# Remodelling a nanobody interface with an Amycolatopsis ester cyclase

The starting design was a nanobody that lay against its target, an ester cyclase from an unclassified Amycolatopsis, mainly through CDR3.

Target sequence: MTPSEVHARLVELWTAGRFEEGLTYLDPDVVDHRGGTAGDHHGIDAWRAKWDEKADVAVTIEQNVADGEFSVNRYTSSGPGYAVTGMDMVRVRDGRVVEHWALMDVTARSAQLSARGT

Starting design: QVQLVESGGGSVQAGGSLRLSCAASGKTDDVLFYGWFRQAPGKEREGVAALITLTGTTYYADSVKGRFTVSLDNAKNTVYLQMNSLKPEDTALYYCAAVGPKDGGYDPNNLKYYWGQGTQVTVSA

This is the structural model for those sequences.
């Protein structure tokens, strides 16, 4: 699988709540750069803890770009009264994510979806 | 973990005013936005007003623009909804909501909604 295919598969499995299947796409020593005050997390158990409580939000992939080992999704995260854009990047080796970066635009937009999406 | 407790609801005649309060506690430093929502009997919950914590930017549903004002007192971690020129169609159960990360991270699967119990607003003709 390409980096883009692995990245899209993770989003699909997370969205479906198929967490243990999704974890099979991670390197055992995966590094997760969560951003903000969360910092860096290591290993599958830390990633499982992130996924074990599904957020009340949805993710739409707006664009994907990939180069070499890397894949980047620009996405919209949304729910009642809320929408923000963000990007995440994965580094993929041997069909598994070895490193992940998260970035979200927390200065923007949040409530206009209550006017659009209710 | 964020806890929200609404107060200030009640009954008022059309044209009157009420001020709702929402006291936030817990990990409030990482809250991305606060919002007010309402639900009338037999209707879906709808967004009323929202405030982005970092910028102070506010948003309103078209039905309340110019009449309602949302604000945040950071020192008290309290969100307000000032409701002026109230109409019978404003009658609803009003909820405070917050969106914030479970662990302060900027990843969609770290975000949760936190909801208050609601406070009733009744506007009589």
């Amino acid at each position: 699988m390409t980096p883009s295919e692995v990245h899209a598969r993770l989003v699909e499995l997370w969205t479906a709540g198929r967490f243990e299947e999704g974890l099979t796409y991670l390197d055992p020593d995966v590094v997760d750069h969560r951003g903000g005050t969360a910092g860096d997390h290591h290993g599958i158990d830390a990633w499982r803890a992130k996924w074990d409580e599904k957020a009340d939000v949805a993710v739409t992939i707006e664009q994907n770009v990939a180069d070499g080992e890397f894949s980047v999704n620009r996405y919209t995260s949304s729910g009642p009264g809320y929408a923000v854009t963000g990007m995440d990047m994965v580094r993929v080796r041997d069909g598994r994510v070895v490193e992940h970066w998260a970035l979200m635009d927390v200065t923007a937009r949040s409530a206009q979806l209550s006017a659009r999406g209710t | 973990q964020v806890q929200l407790v609404e107060s200030g609801g009640g009954s008022v005649q059309a044209g009157g005013s009420l001020r709702l309060s929402c006291a936030a506690s817990g990990k409030t430093d990482d809250v991305l936005f606060y919002g007010w929502f309402r639900q009338a009997p037999g209707k879906e919950r709808e967004g009323v007003a929202a405030l982005i914590t970092l910028t102070g930017t506010t948003y309103y549903a078209d039905s309340v623009k110019g009449r309602f004002t949302v604000s945040l007192d950071n020192a008290k971690n309290t969100v307000y909804l000032q409701m002026n020129s109230l109409k019978p169609e404003d009658t609803a159960l009003y909820y405070c909501a917050a969106v914030g990360p479970k662990d302060g991270g900027y990843d969609p699967n770290n975000l949760k909604y936190y909801w208050g119990q609601g406070t009733q607003v009744t506007v009589s003709a």

Residues are numbered sequentially along each chain, not by an antibody scheme. In CDR3, Asp103 and Asp107 formed salt bridges with target Arg34 and Lys50, while Pro108 and Leu111 met target Met104. Computation alone decided whether each change strengthened, weakened or maintained binding, and the structures were also computed.

## Round 1: Y106T and N109V

Binder Tyr106 lay against target Gly35, Gly36, Met104 and Val106, and Asn109 against target Trp14, Lys50 and Trp51. Compared with the start, the pair was predicted to give a better binder and became the running best. Thr106 added hydrogen bonds to the backbone of target Ala102, Leu103 and Met104, while Val109 met target Trp14 and Val59. Closer backbone pairing and a better hydrophobic match may both have helped.

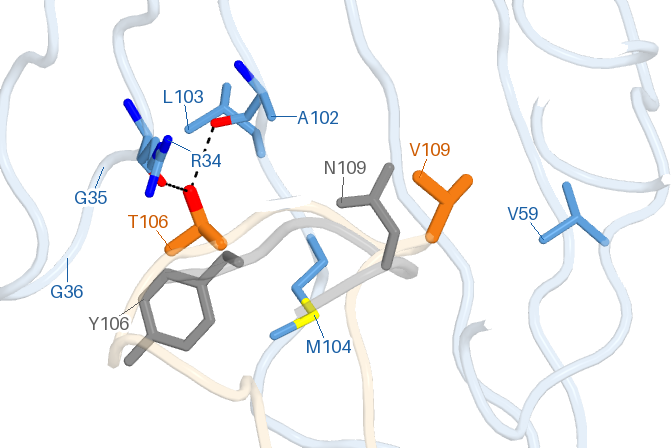
Y106T and N109V (old side chains gray, new orange) beside target Arg34, Val59 and Met104 (blue). Throughout, dashed lines are the polar contacts of just the one model drawn; the description keeps to bonds found in a majority of the models.

## Round 2: G105L and Y113I

Binder Gly105 grazed target Arg34 and Gly35, and Tyr113 hydrogen-bonded to target Asp56, Gly79 and Pro80. In silico, the changes lowered affinity sharply. No reliable pose emerged, leaving no contacts to explain the loss.

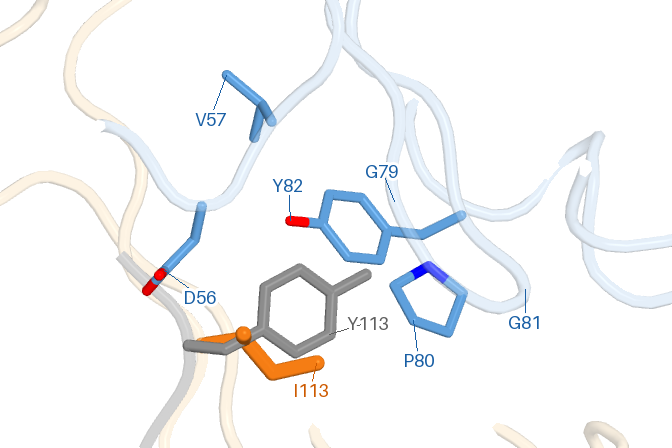
Y113I near target Asp56, Gly79 and Pro80.

## Round 3: T106A and K112R

The hydroxyl of binder Thr106 bonded to the backbone of target Arg34 and Ala102, and Lys112 paired with target Glu53 and Asp56. The modelled hold stayed about as it was, and neither change was kept. Ala106 retained backbone bonds to target Arg34 and Met104, and Arg112 the bridge to target Glu53, suggesting that the hydroxyl was dispensable here.

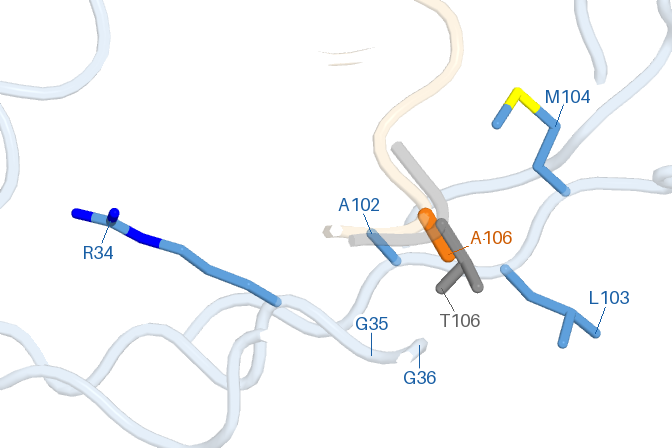
T106A near target Arg34, Ala102 and Met104.

## Round 4: A50W and Y113H

Binder Ala50 brushed target Leu113, and Tyr113 rested on target Asp56, Gly79 and Pro80. The pair was computed to be a wash and was set aside. Trp50 reached target Gly81 and Tyr82, and His113 bonded to the latter, perhaps offsetting the lost bonds to target Gly79 and Pro80.

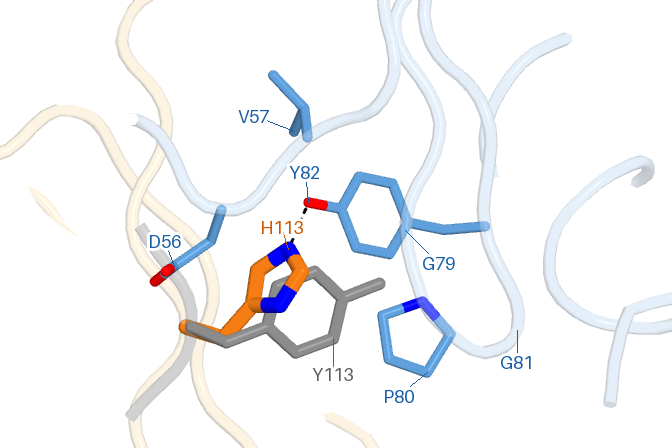
Y113H near target Asp56, Pro80 and Tyr82.

## Round 5: G104R and G105N

The backbone of binder Gly104 hydrogen-bonded to target Thr37, while Gly105 skimmed the same target loop. The variant showed far poorer predicted binding and could not be placed reliably. This stretch may need glycine's small size or backbone freedom.

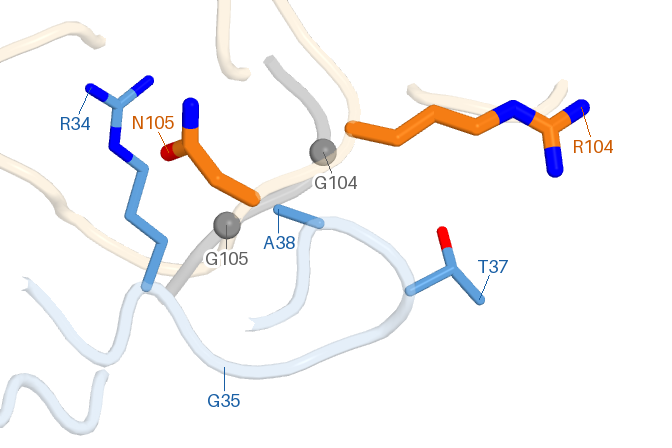
G104R and G105N near target Arg34, Thr37 and Ala38.

## Round 6: F33W and Y113T

In CDR1, Phe33 lay on target Gly81 and Tyr82, while binder Tyr113 touched target Asp56, Gly79 and Pro80. The changes were predicted to improve on the running best and were carried forward. Trp33 covered the same residues, and Thr113 kept only the backbone bond to target Asp56. The larger ring may have packed more fully, although neither change was tested alone.

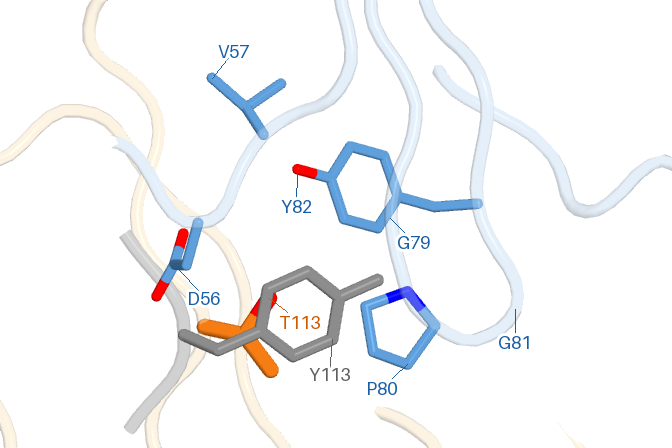
Y113T near target Asp56, Pro80 and Tyr82.

## Round 7: P108E and T113S

Binder Pro108 sat against target Tyr75, Gly86, Met87 and Met104, and Thr113 bonded to target Asp56. The prediction was a large setback. Glu108 touched only target Tyr75 and Ser77, and Ser113 lost the bond. Placing a charge on this largely nonpolar surface was probably costly.

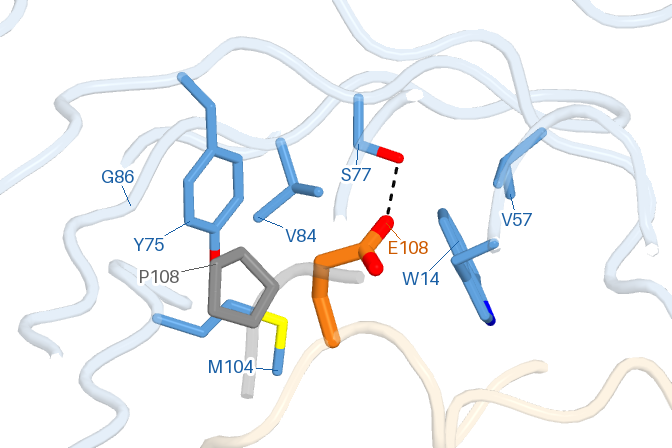
P108E near target Tyr75, Ser77 and Met104.

## Round 8: G105L and P108L

Binder Gly105 lightly touched target Arg34, and Pro108 nestled against the target strands around Tyr75. Computed affinity fell steeply. Leu105 met target Arg34 and Leu108 target Tyr75, but backbone pairing with target Arg34 and Thr37 was lost. The added bulk probably displaced CDR3.

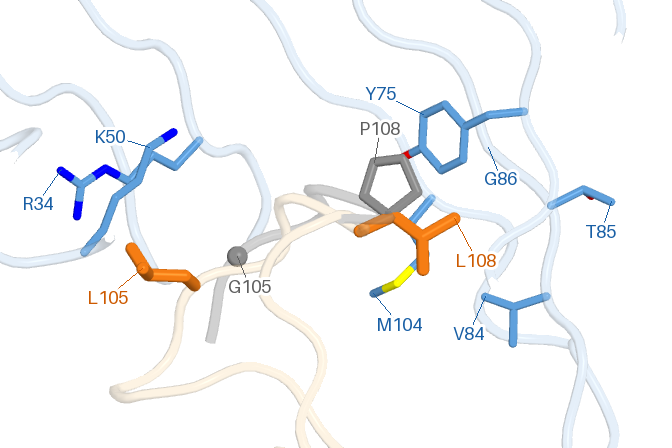
P108L and G105L near target Arg34, Tyr75 and Met104.

## Round 9: T106Y and V109N

Binder Thr106 linked target Arg34 with the strand carrying Leu103, and Val109 touched target Trp14, Val59 and Tyr75. Restoring the starting residues left the predicted hold much looser, with no dependable pose. This agreed with round 1 without separating the two positions.

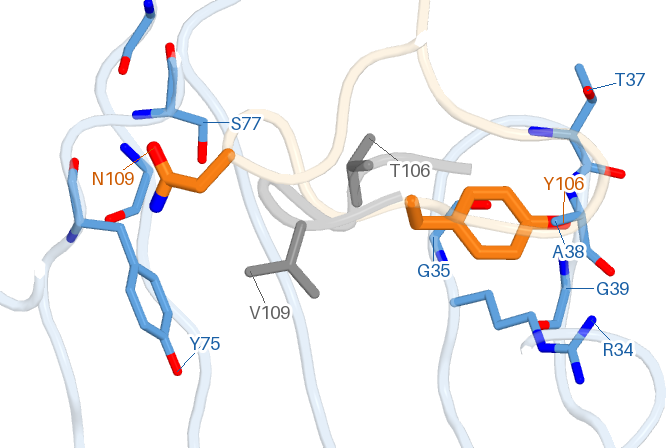
T106Y and V109N laid onto the earlier pose, near target Arg34, Gly35 and Tyr75.

## Round 10: I52V and K112N

In CDR2, Ile52 grazed target Val106, Ala108 and Arg109, while binder Lys112 formed a salt bridge with target Glu53. The pair was a predicted improvement and became the running best. Val52 remained peripheral, whereas Asn112 met target Ala55 and bonded to the backbone of target Asp56. A short amide may have suited this loop, though its share of the gain was not isolated.

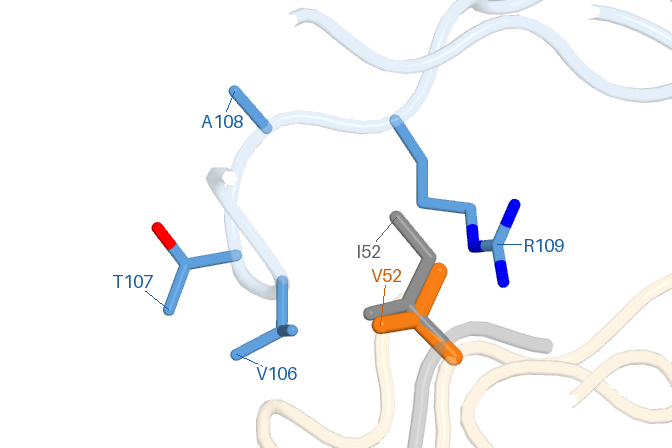
I52V near target Val106, Ala108 and Arg109.

## Round 11: D103R and P108I

Binder Asp103 paired with target Arg34, and Pro108 rested on target Tyr75 and Gly86. Against the running best, the variant was predicted to be a far poorer binder, and its placement was uncertain. Repulsion between arginines, loss of proline's rigidity or both could have been responsible.

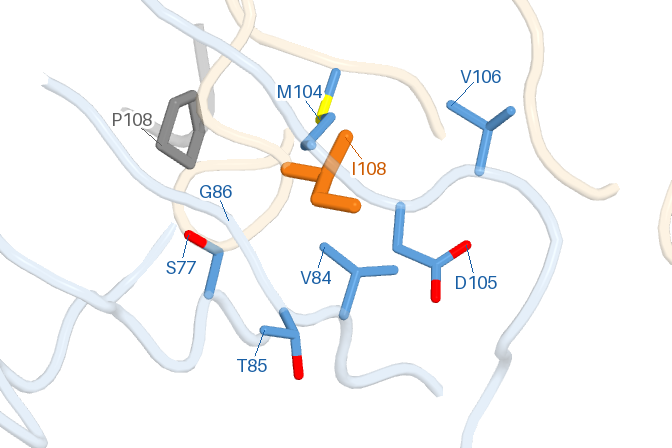
P108I laid onto the earlier pose, near target Ser77, Gly86 and Met104.

## Round 12: A50Y and D103E

Binder Ala50 contacted target Leu113, and Asp103 engaged target Arg34 and Ala38. In silico, affinity dropped greatly, and no trustworthy pose was found. Since position 50 had tolerated tryptophan in an earlier design, the longer acid was a plausible but unproven cause.

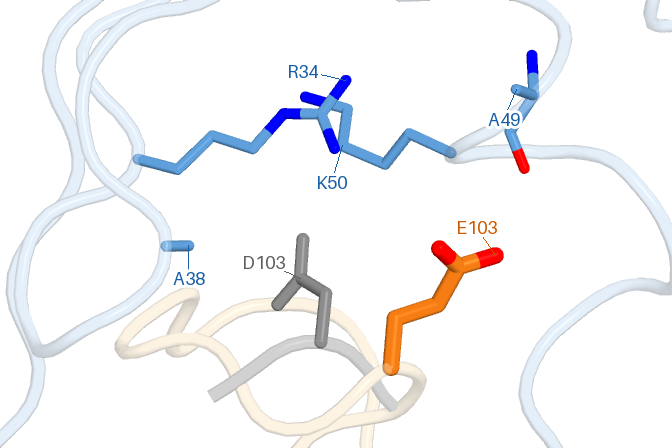
D103E laid onto the earlier pose, near target Arg34 and Ala38.

## Round 13: D107R and L111T

Binder Asp107 bridged to target Lys50 while lying near target Asp88, and Leu111 rested on target Val57 and Met104. The modelled hold became far looser, with the pose unresolved. Reversing the charge and shrinking a hydrophobic side chain could each have hurt.

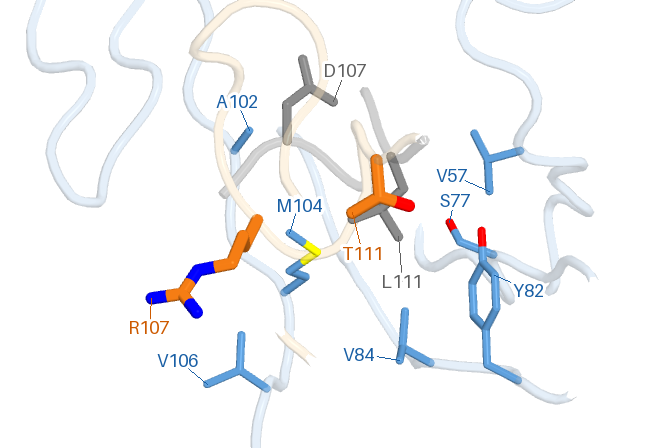
L111T and D107R laid onto the earlier pose, near target Val57, Ala102 and Met104.

## Round 14: V99K and T106I

Binder Val99 touched target Tyr82, and Thr106 bonded to the target backbone around Arg34 and Leu103. The pair was predicted to be a major setback. Without a credible pose, the added charge and the bulkier residue at 106 remained only suspects.

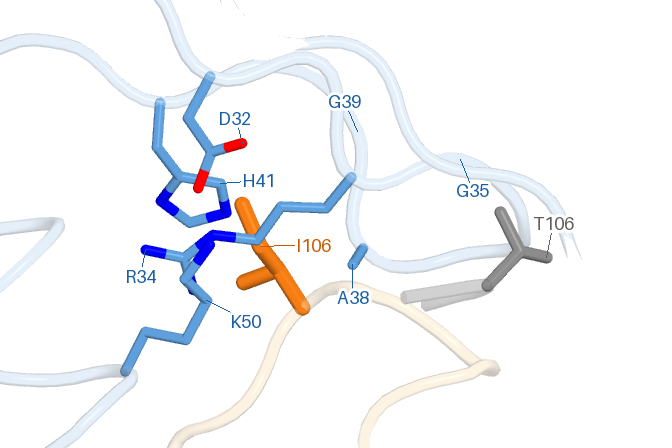
T106I laid onto the earlier pose, near target Asp32, Arg34 and Gly35.

## Round 15: L32P and T106S

Binder Leu32 touched target Val106, and the Thr106 hydroxyl reached target Arg34 and Ala102. The variant showed poorer computed binding. Pro32 kept its contact, while Ser106 preserved backbone pairing but turned its hydroxyl to target Gly36. That shift, or strain from proline in CDR1, may explain the decline.

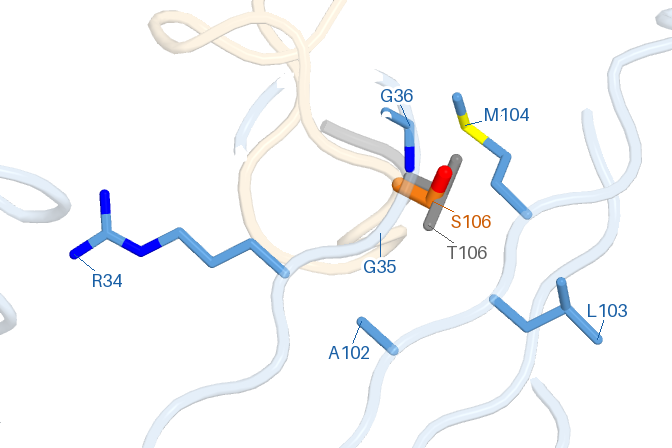
T106S near target Arg34, Gly36 and Ala102.

## Round 16: T106S and L111M

Binder Thr106 bonded to target Arg34 and Ala102, and Leu111 paired backbones with target Val57. The changes were predicted to yield a much poorer binder. Ser106 again turned to target Gly36, and Met111 reached target Tyr82 but lost the backbone bond. The steeper fall than in round 15 tentatively implicated methionine.

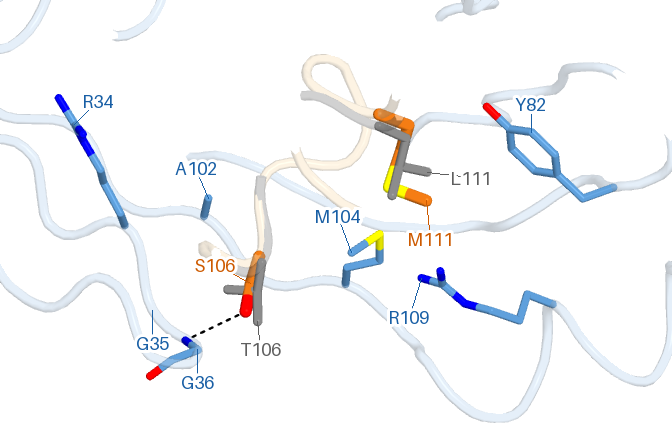
T106S and L111M near target Gly36, Tyr82 and Met104.

## Round 17: D107Q and N112Y

Binder Asp107 paired with target Lys50, and Asn112 bonded to target Asp56. Predicted affinity fell sharply. Gln107 hydrogen-bonded to target Asp32, His33, Lys50 and His100, while Tyr112 bonded to target Glu53. These neutral bonds apparently could not replace the salt bridge and the link to target Asp56.

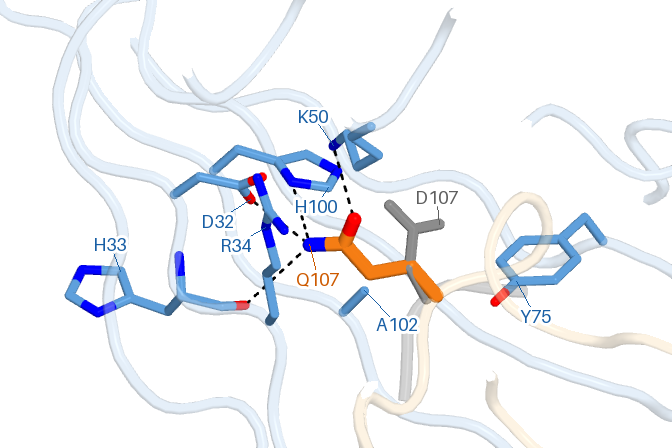
D107Q near target Asp32, Lys50 and His100.

## Round 18: W33F and V109N

Binder Trp33 covered target Gly81, Tyr82 and Arg109, and Val109 met target Trp14 and Val59. The computed hold was left far looser. Phe33 retained only target Tyr82, and Asn109 bonded to target Ser77 but left target Val59. Reduced packing probably outweighed the new bond.

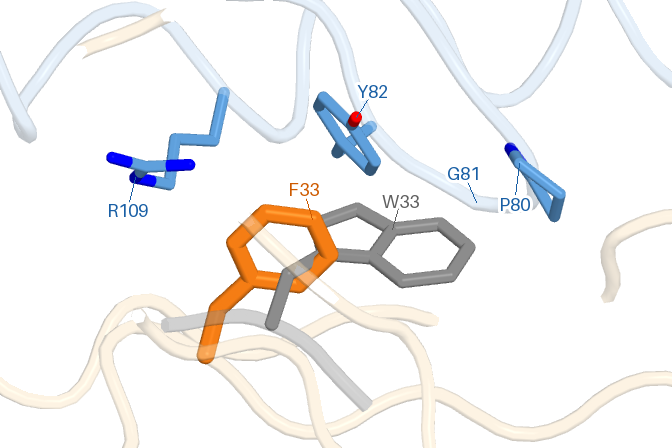
W33F near target Gly81, Tyr82 and Arg109.

## The design with F33W, I52V, Y106T, N109V, K112N and Y113T

The best design combined rounds 1, 6 and 10. It was predicted to bind far better than the start, with a confidently modelled interface.

Final design: QVQLVESGGGSVQAGGSLRLSCAASGKTDDVLWYGWFRQAPGKEREGVAALVTLTGTTYYADSVKGRFTVSLDNAKNTVYLQMNSLKPEDTALYYCAAVGPKDGGTDPVNLNTYWGQGTQVTVSA

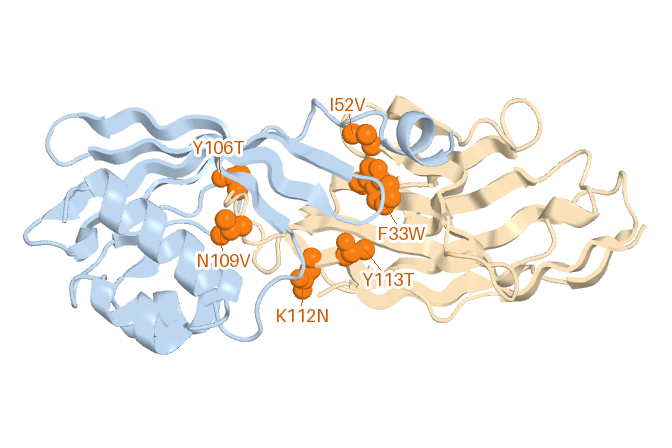
The final complex, with the target pale blue, the binder pale orange and the changed side chains as orange spheres.

## What the target wants from a binder

The predictions favored a CDR3 fitted closely to the target backbone, with glycines at binder positions 104 and 105 and a small residue at 106, threonine or possibly alanine. They favored aspartates at 103 and 107, facing target Arg34 and Lys50. Nonpolar binder Pro108, Val109 and Leu111 suited the surface formed by target Trp14, Val57, Val59, Tyr75 and Met104. At the edge, the preferred binder placed Trp33 on target Tyr82 and short, polar Asn112 and Thr113 by target Asp56, although both of those positions tolerated alternatives.

Because changes came in pairs, these preferences remain inferences. The predictions argued against bulk at binder positions 104 to 106, altering either aspartate, replacing Pro108 or Leu111, and asparagine at 109. Extra hydrogen bonds did not rescue variants that gave up the salt bridge to target Lys50 or the central nonpolar packing.